# Side-chain swaps in a nanobody against a Paracoccus anti-sigma factor antagonist

The target, an anti-sigma factor antagonist from Paracoccus: MFRITRPAAGRSCEIRLRTGRLTATNATAFRDQVYDLIDQGEDRLVVDLAAVDFIDSTAISALVGVLKRLGMRGEIVLCGLSGSVAGMFRITRMDKVFPVFADCAAASAALRGRS

The starting binder, a nanobody (VHH): EVQLVESGGGVVQPGGSLRLSCAASGFTLSDTNIYWYRQAAGIERELIARIIAGIATNYVDSVKGRFTISRDNSENTMYLQMNSLRAEDTGLYYCAAGEGSIYSLGEADYWGQGTLVTVSS

In silico complex, binder last:
């Protein structure tokens, strides 16, 4: 479902989705796996949605759940939103909730500058 | 022009209460995330409370249960209700607003000038 990478420069955890759809069929499982990472101490998350071309309200709820689990002690940023996914974020106002970057390199650089 | 103006700071004894207000002009608060920060002498400014787009309300552990952040969209004003105040709550309190903010990337687009809260016995 996704792949985890930890860049050498900094403490970020890059989570790259490897599915074209994040929906009710897989969003809860994704959320729960990210919860496990947070519970193990990952507190600077980059979620790469470049492979994802469709999301639904369950996917949105999953990302909000991750944000709430992190609270004030952690950060989640997004990157690689496709046109349709970016449109969904704009309609639901999730672009005001999550910082969005063009790619993982930009997202990771932003987190490094704020260590 | 865009402004955030804090008010309601003052001197209060331990165990007392204050309500801080932050009036926004030049933009609409209901369209933003809202934050309260504080800065004690010799310490970096810290985020203590936030509301993210009506989705999440968060507090740092040191104020959780004692402070409440809120917003009145009809008055374009945000508030911080501060109860059970302690000496360590003394400092400058800043309101802030913006989009896309998270804790360490939380670059608010707009900042107030600060209001002083002094908790002394």

Every structure and outcome described here was predicted by computer, and none was measured in an experiment. Residues are numbered sequentially along each chain, not by an antibody scheme.

The nanobody met the target mainly through its binding loops, CDR1, CDR2 and CDR3. CDR2 lay against a target helix bearing Val64 and Lys68 and the following loop bearing Gly71 and Met72. CDR1 and the start of CDR3 approached target Lys96, on another helix. The rest of CDR3 ran past target Glu75, on a strand, toward target Ala110, Leu111 and Arg114. Each round made one or more swaps in the binder, starting from the best design so far.

Round 1. Ala56→Met lengthened a CDR2 side chain that rested against target Lys68. Computed binding went down, and the swap was dropped. The variant could not be placed reliably on the target, so no contacts were available to explain the loss.

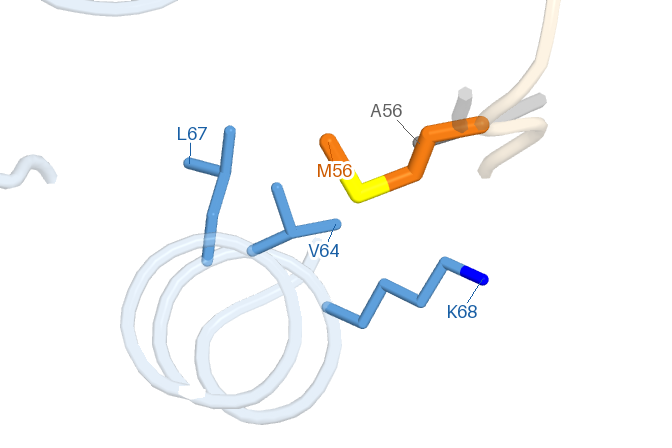
Ala56→Met near target Val64, Leu67 and Lys68, with the old side chain in gray, the new one in orange and target residues in blue. Each close-up shows one of several predicted models, with close polar atoms joined by dashes; the text follows the consensus of the predictions, so the two can differ.

Round 2. Arg50→Ser replaced a CDR2 arginine that hydrogen-bonded to the backbone of target Gly71 and lay against target Met72. Computed binding fell, so arginine stayed. No dependable structure of the complex emerged, but serine was probably too short to reach that loop.

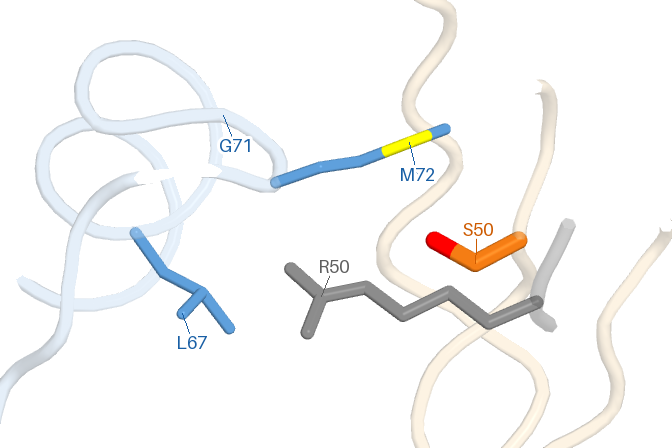
Arg50→Ser beside target Leu67, Gly71 and Met72.

Round 3. Gly100→Pro changed a CDR3 residue that only grazed target Lys96. Computed binding went up, making this the best design so far. Proline nestled against target Lys96, Val97, Phe98 and Pro99. Binder Ile102 shifted from target Pro99 to Ala110 and Leu111, while binder Ile55 and Leu105 drew back from target Met94 and Leu111, respectively. The ring probably supplied nonpolar surface that glycine lacked, and may also have stiffened the loop in a useful shape.

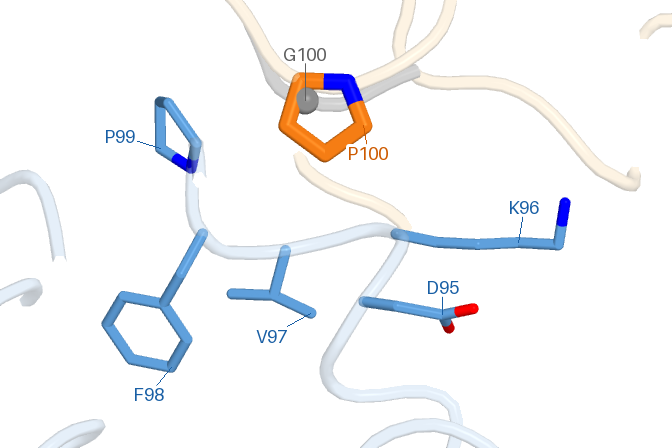
Gly100→Pro with target residues Asp95 through Pro99.

Round 4. Asn33→His + Leu105→Phe altered two loops. In CDR1, Asn33 had hydrogen-bonded to the backbone of target Lys96, while in CDR3, Leu105 had brushed target Arg44, Ala110, Leu111 and Arg114. Computed binding dropped steeply, and the pair was discarded. The binder's placement became uncertain. A lost hydrogen bond or crowding by either new ring could have been responsible.

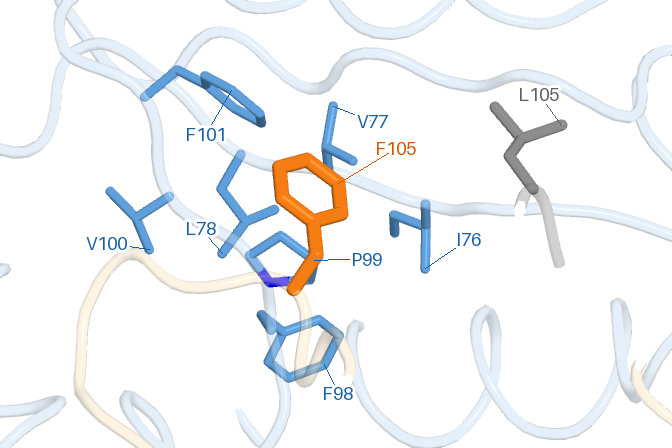
Leu105→Phe, overlaid on the earlier design's pose, near target Val77, Phe98, Pro99 and Phe101.

Round 5. Asn58→Tyr + Ser101→Val replaced a CDR2 residue lying against target Met72 and a CDR3 residue in faint contact with target Glu75 and Pro99. The result was a large fall in computed binding, and neither swap was kept. Both added bulk, but without a trustworthy model of the complex the loss could not be traced to either.

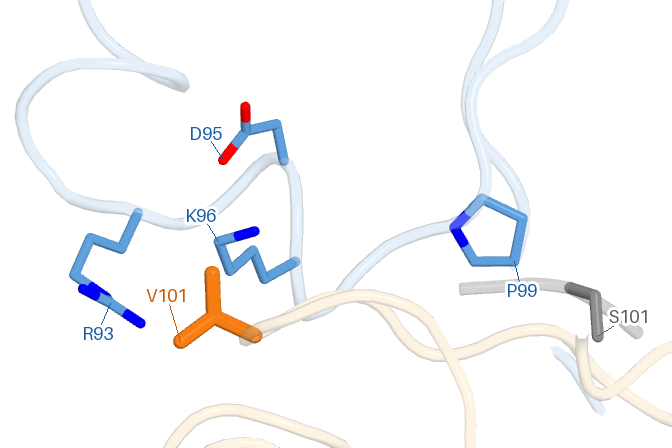
Ser101→Val, superimposed on the earlier design's pose, with target Arg93, Asp95, Lys96 and Pro99.

Round 6. Ile55→Leu + Tyr59→Arg changed CDR2 twice. Ile55 had touched target Val64 and Val97 and made a backbone hydrogen bond to target Lys68, whereas Tyr59 had scarcely reached target Met72. Computed binding went far down, and both original residues stayed. No clear binding arrangement was found. Leucine's different branching might have fitted the valines poorly, or the added charge might have been unfavorable.

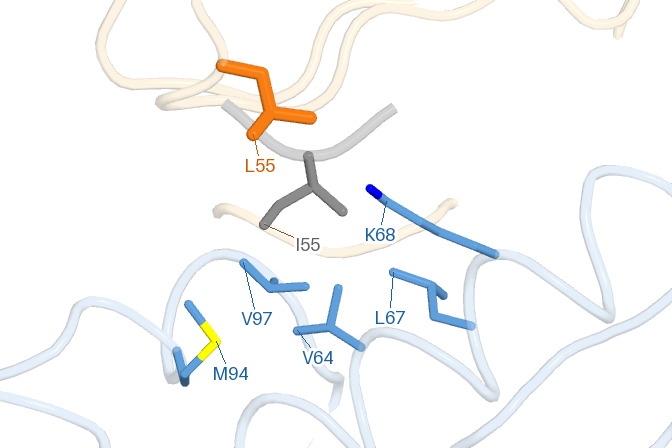
Ile55→Leu, laid over the earlier design's pose, among target Val64, Lys68, Met94 and Val97.

Round 7. Leu105→Arg put a positive charge where CDR3 skimmed target Arg44, Ala110, Leu111 and Arg114. Computed binding was essentially unchanged, and leucine was retained. Arginine made only glancing contact with target Ala110, Arg114 and Ser115, suggesting that neither side chain contributed much at this edge of the site.

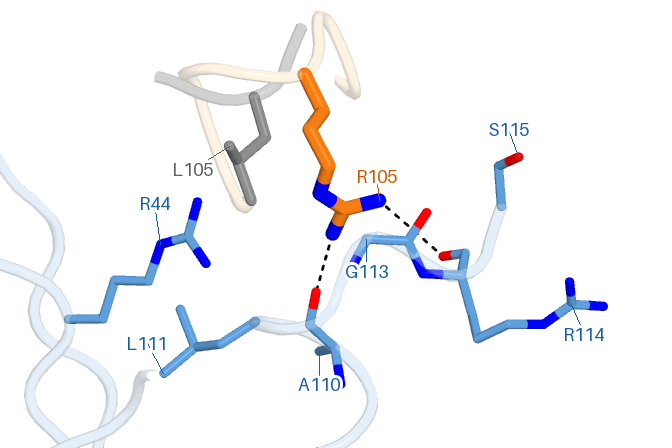
Leu105→Arg near target Arg44, Ala110, Leu111, Arg114 and Ser115.

Round 8. Asn58→Asp + Ser104→Leu changed the CDR2 neighbor of target Met72 and a CDR3 serine that hydrogen-bonded to target Glu75 through both backbone and side chain. Computed binding rose, and both swaps were carried forward. Asp58 stayed against target Met72. Leu104 gave up the side-chain bond, kept the backbone bond and lay across target Gly74 and Glu75, while binder Leu105 regained target Leu111. Broader packing may have outweighed an exposed hydrogen bond, although this round did not separate the two swaps.

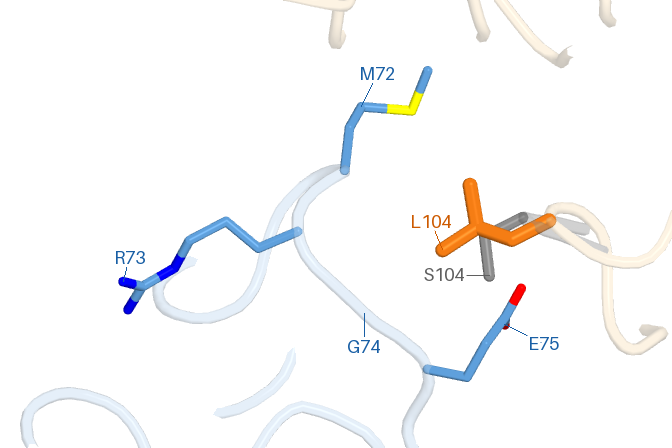
Ser104→Leu alongside target Met72, Arg73, Gly74 and Glu75.

Round 9. Asp31→Trp + Glu99→Gln removed two negative charges near target Lys96. Asp31 in CDR1 had touched that lysine lightly, and Glu99 in CDR3 had formed a salt bridge with it. Computed binding fell sharply, and the pair was rejected. The complex could not be modelled with confidence. Losing the salt bridge was a plausible cause, since glutamine is neutral, but the bulky tryptophan could also have interfered.

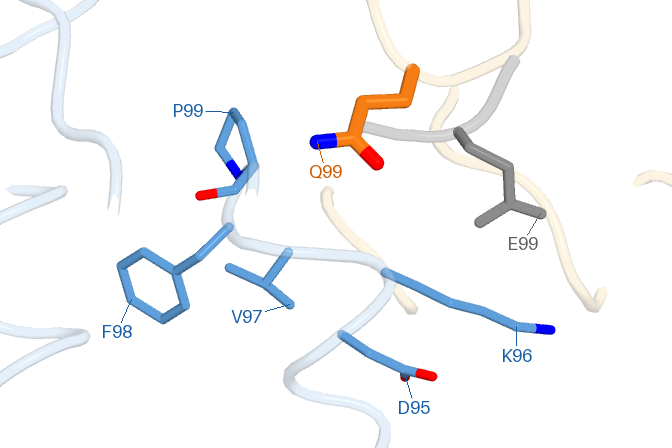
Glu99→Gln with target Lys96 and its neighbors from Asp95 to Pro99.

Round 10. Leu105→Arg was tried again, now with the leucine seated against target Leu111. Computed binding held about level, leaving the best design so far as it was. Arginine leaned on target Arg114 instead, apparently exchanging one modest contact for another.

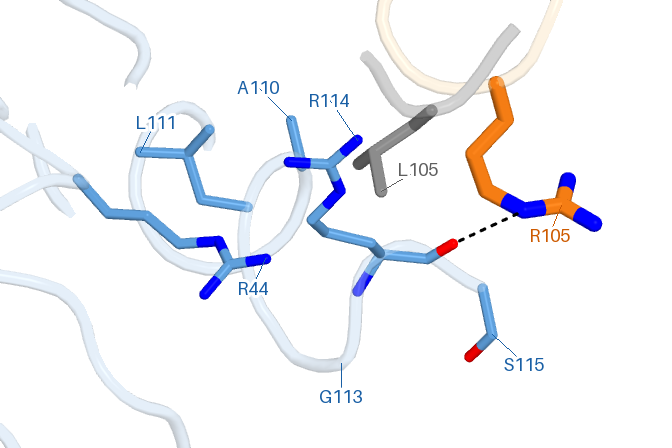
Leu105→Arg beside target Ala110, Leu111 and Arg114.

Round 11. Ala56→Met + Tyr103→Pro replaced a CDR2 alanine that by now had no persistent contact and a CDR3 tyrosine whose backbone hydrogen-bonded to target Glu75. Computed binding went up, and the pair joined the best design so far. Met56 reached target Leu67 and Lys68, and Pro103 rested on target Glu75 without the former bond. Binder Asp58 gained contact with target Gly71, while binder Ile55 lost its backbone bond to target Lys68. Methionine alone had lowered computed binding in round 1, so either its value depended on the surrounding swaps or Pro103 supplied the gain, perhaps by restraining CDR3.

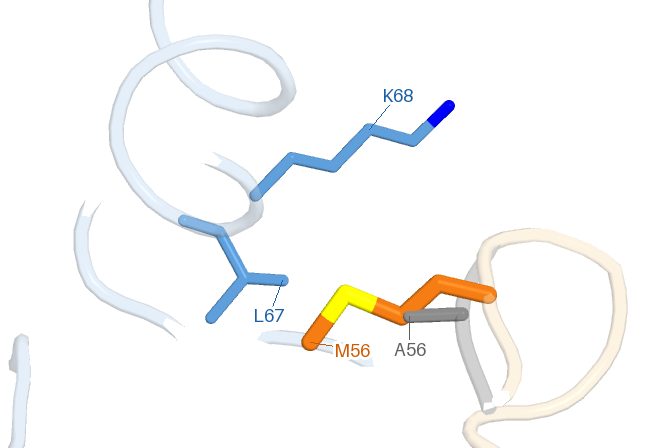
Ala56→Met next to target Leu67 and Lys68.

Round 12. Arg50→Glu reversed the charge of the CDR2 residue that touched target Met72 and bonded to the backbone of target Gly71. A steep drop in computed binding followed, and arginine was kept. The variant had no reliable placement. Glutamate cannot normally donate a hydrogen bond to a backbone carbonyl, so this result and the earlier serine both suggested a need for a long donor.

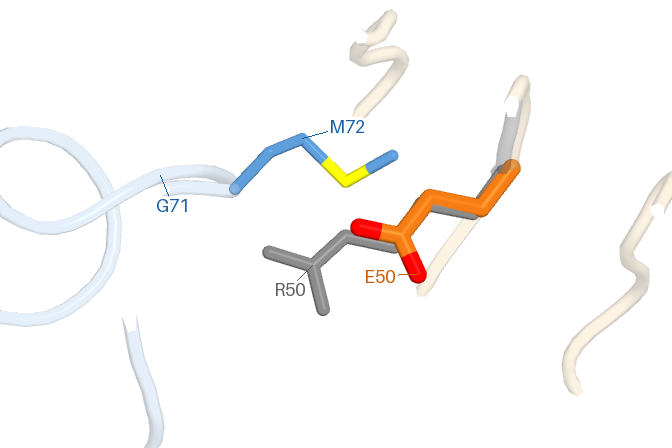
Arg50→Glu, overlaid on the earlier design's pose, facing target Gly71 and Met72.

Round 13. Gly54→Asp added an acidic side chain at a CDR2 position with no lasting target contact. Computed binding rose, and the swap was adopted. Aspartate made no lasting contact either, so the contacts did not explain the gain. An effect on loop shape or longer-range electrostatics was possible.

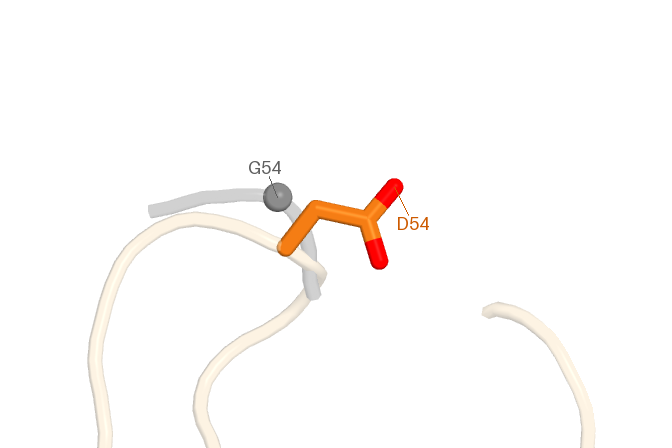
Gly54→Asp, with no target residue near enough to be drawn.

Round 14. Glu99→His + Pro100→Gln replaced the salt-bridge partner of target Lys96 and the adjacent CDR3 ring that sat against target Lys96 through Pro99. Computed binding went down, and neither swap survived. His99 merely brushed target Lys96, and Gln100 only skimmed target Asp95 and Lys96. Binder Ile102 lost target Glu75, Ala110 and Leu111. New contacts elsewhere, including a salt bridge from binder Asp61 to target Arg73, apparently could not make up for the loosened CDR3.

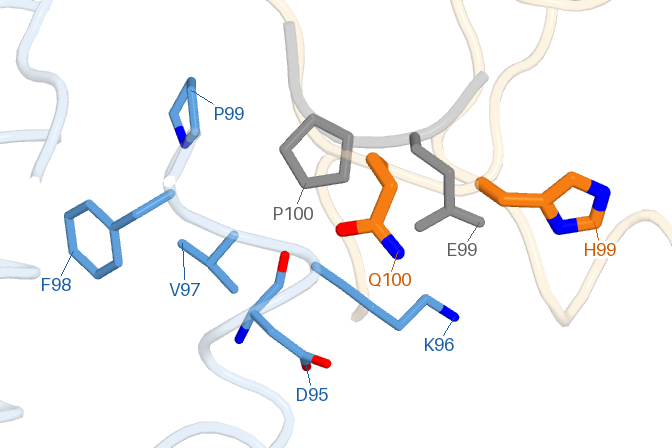
Glu99→His + Pro100→Gln opposite target Asp95 through Pro99.

Round 15. Ala53→Tyr + Asp58→Tyr put two aromatic rings into CDR2, where Ala53 had touched target Lys96 and Asp58 had touched target Gly71 and Met72. Computed binding fell a long way, and the variant was set aside. Yet Tyr53 reached target Arg93, Lys96 and Val97, Tyr58 kept the earlier contacts, and binder Arg50 gained a salt bridge to target Glu75. These contacts did not account for the loss. Both variants carrying Tyr58 had fared badly, but each included a second swap.

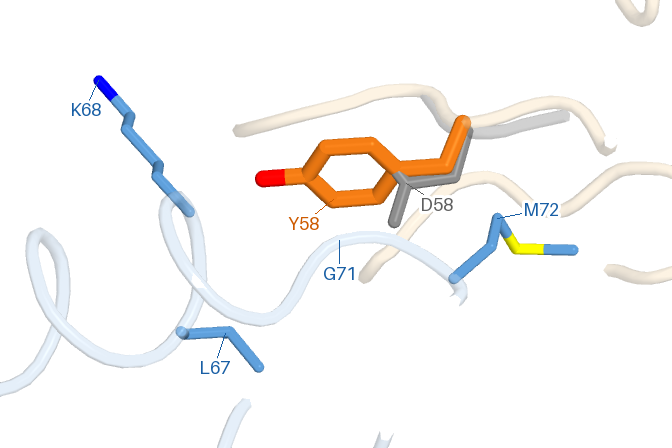
Asp58→Tyr near target Leu67, Lys68, Gly71 and Met72.

Round 16. Leu104→Ser restored the original CDR3 residue where leucine covered target Met72, Gly74 and Glu75 and made a backbone bond to the last of these. Computed binding declined, so leucine remained. Serine kept the backbone bond and recovered its side-chain bond to target Glu75, but lost target Met72 and Gly74, and binder Pro103 slipped off target Glu75. This single swap showed that leucine mattered in its own right, probably through its wider packing surface.

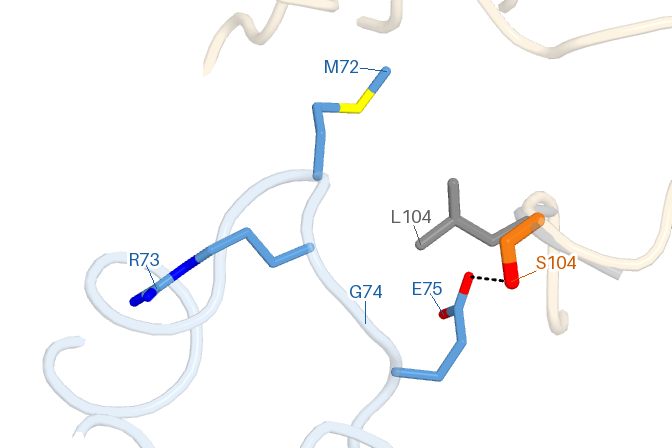
Leu104→Ser beside target Met72 through Glu75.

Round 17. Ile55→Lys + Met56→Glu introduced charges at two hydrophobic CDR2 positions, the first touching target Val97 and the second target Leu67 and Lys68. Computed binding went sharply down, and both swaps were dropped. Lys55 found no stable partner. Glu56 formed a salt bridge with target Lys68 but lost target Leu67, and binder Leu104 lost target Met72. The new ion pair was probably a poor exchange for the nonpolar contacts.

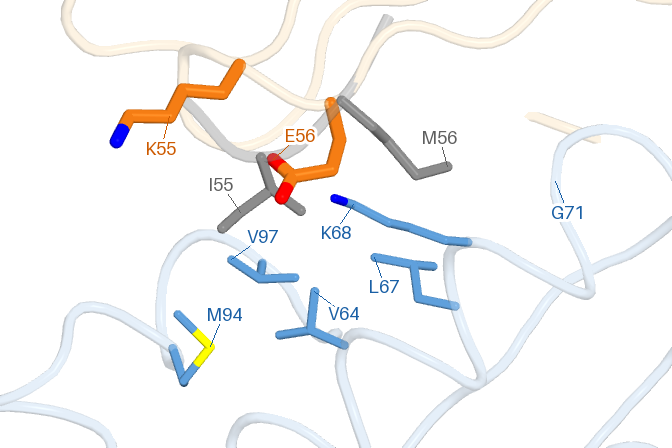
Ile55→Lys + Met56→Glu among target Val64, Leu67, Lys68 and Val97.

Round 18. Pro100→Glu placed a flexible, acidic side chain where the CDR3 ring met target Lys96, Val97, Phe98 and Pro99. Computed binding dropped heavily, and proline stayed. Despite its complementary charge, Glu100 hardly reached target Lys96. Binder Glu99 lost its salt bridge, binder Ile102 lost target Glu75 and Ala110, and binder Lys64 came near the like-charged target Arg73. Together with the glycine and glutamine variants, this suggested that proline both fitted the surface and positioned its neighbors.

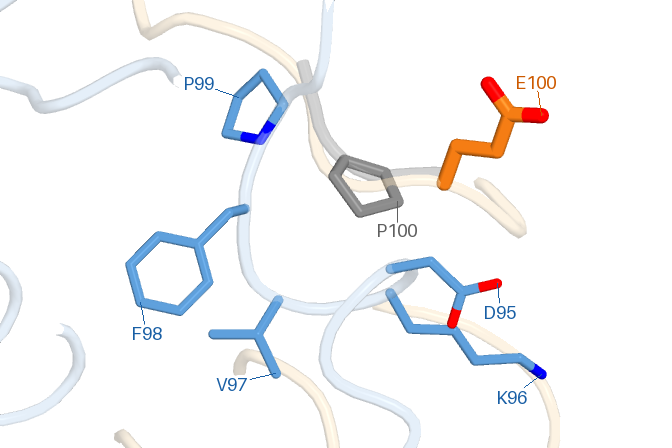
Pro100→Glu with target Asp95 through Pro99.

The best design overall was the one reached in round 13, with computed binding far above that of the start and a confidently predicted interface. It carried Gly54→Asp + Ala56→Met + Asn58→Asp + Gly100→Pro + Tyr103→Pro + Ser104→Leu.

Its sequence was: EVQLVESGGGVVQPGGSLRLSCAASGFTLSDTNIYWYRQAAGIERELIARIIADIMTDYVDSVKGRFTISRDNSENTMYLQMNSLRAEDTGLYYCAAGEPSIPLLGEADYWGQGTLVTVSS

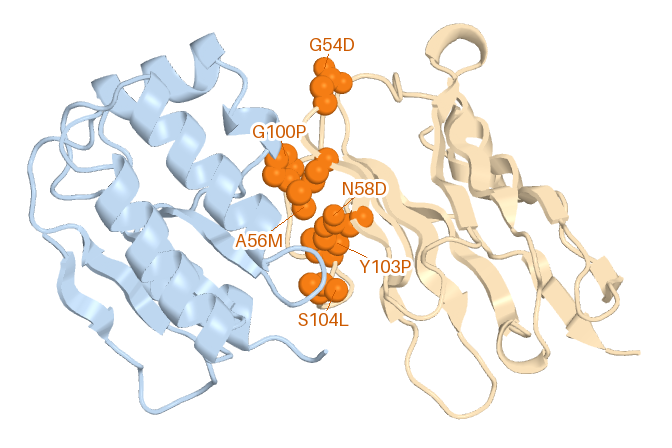
The whole final complex, with the target in pale blue, the binder in pale orange and the side chains that differ from the start as orange spheres.

Against this target, the predictions favored a closely fitted CDR3. The clearest preferences were proline at binder position 100, against target Lys96 through Pro99, and leucine over serine at 104, across target Met72, Gly74 and Glu75. Beside them, binder Glu99 paired with target Lys96, and binder Ile102 reached the hydrophobic target residues Val77, Ala110 and Leu111. Binder position 105 accepted either leucine or arginine.

In CDR2, the predictions favored a long hydrogen-bond donor, arginine, at position 50 for the backbone of target Gly71. Less directly, they favored nonpolar side chains at 55 and 56, facing target Val97 and Leu67. Binder Met56, Asp58 and Pro103 were supported only in combination, and Asp54 helped without an evident contact. The changes to avoid were replacing binder Arg50 or Pro100 and, on the evidence of paired swaps, removing the charge at 99, charging 55 and 56, or placing tyrosine at 58. An extra salt bridge or hydrogen bond did not raise computed binding when it came at the cost of established packing.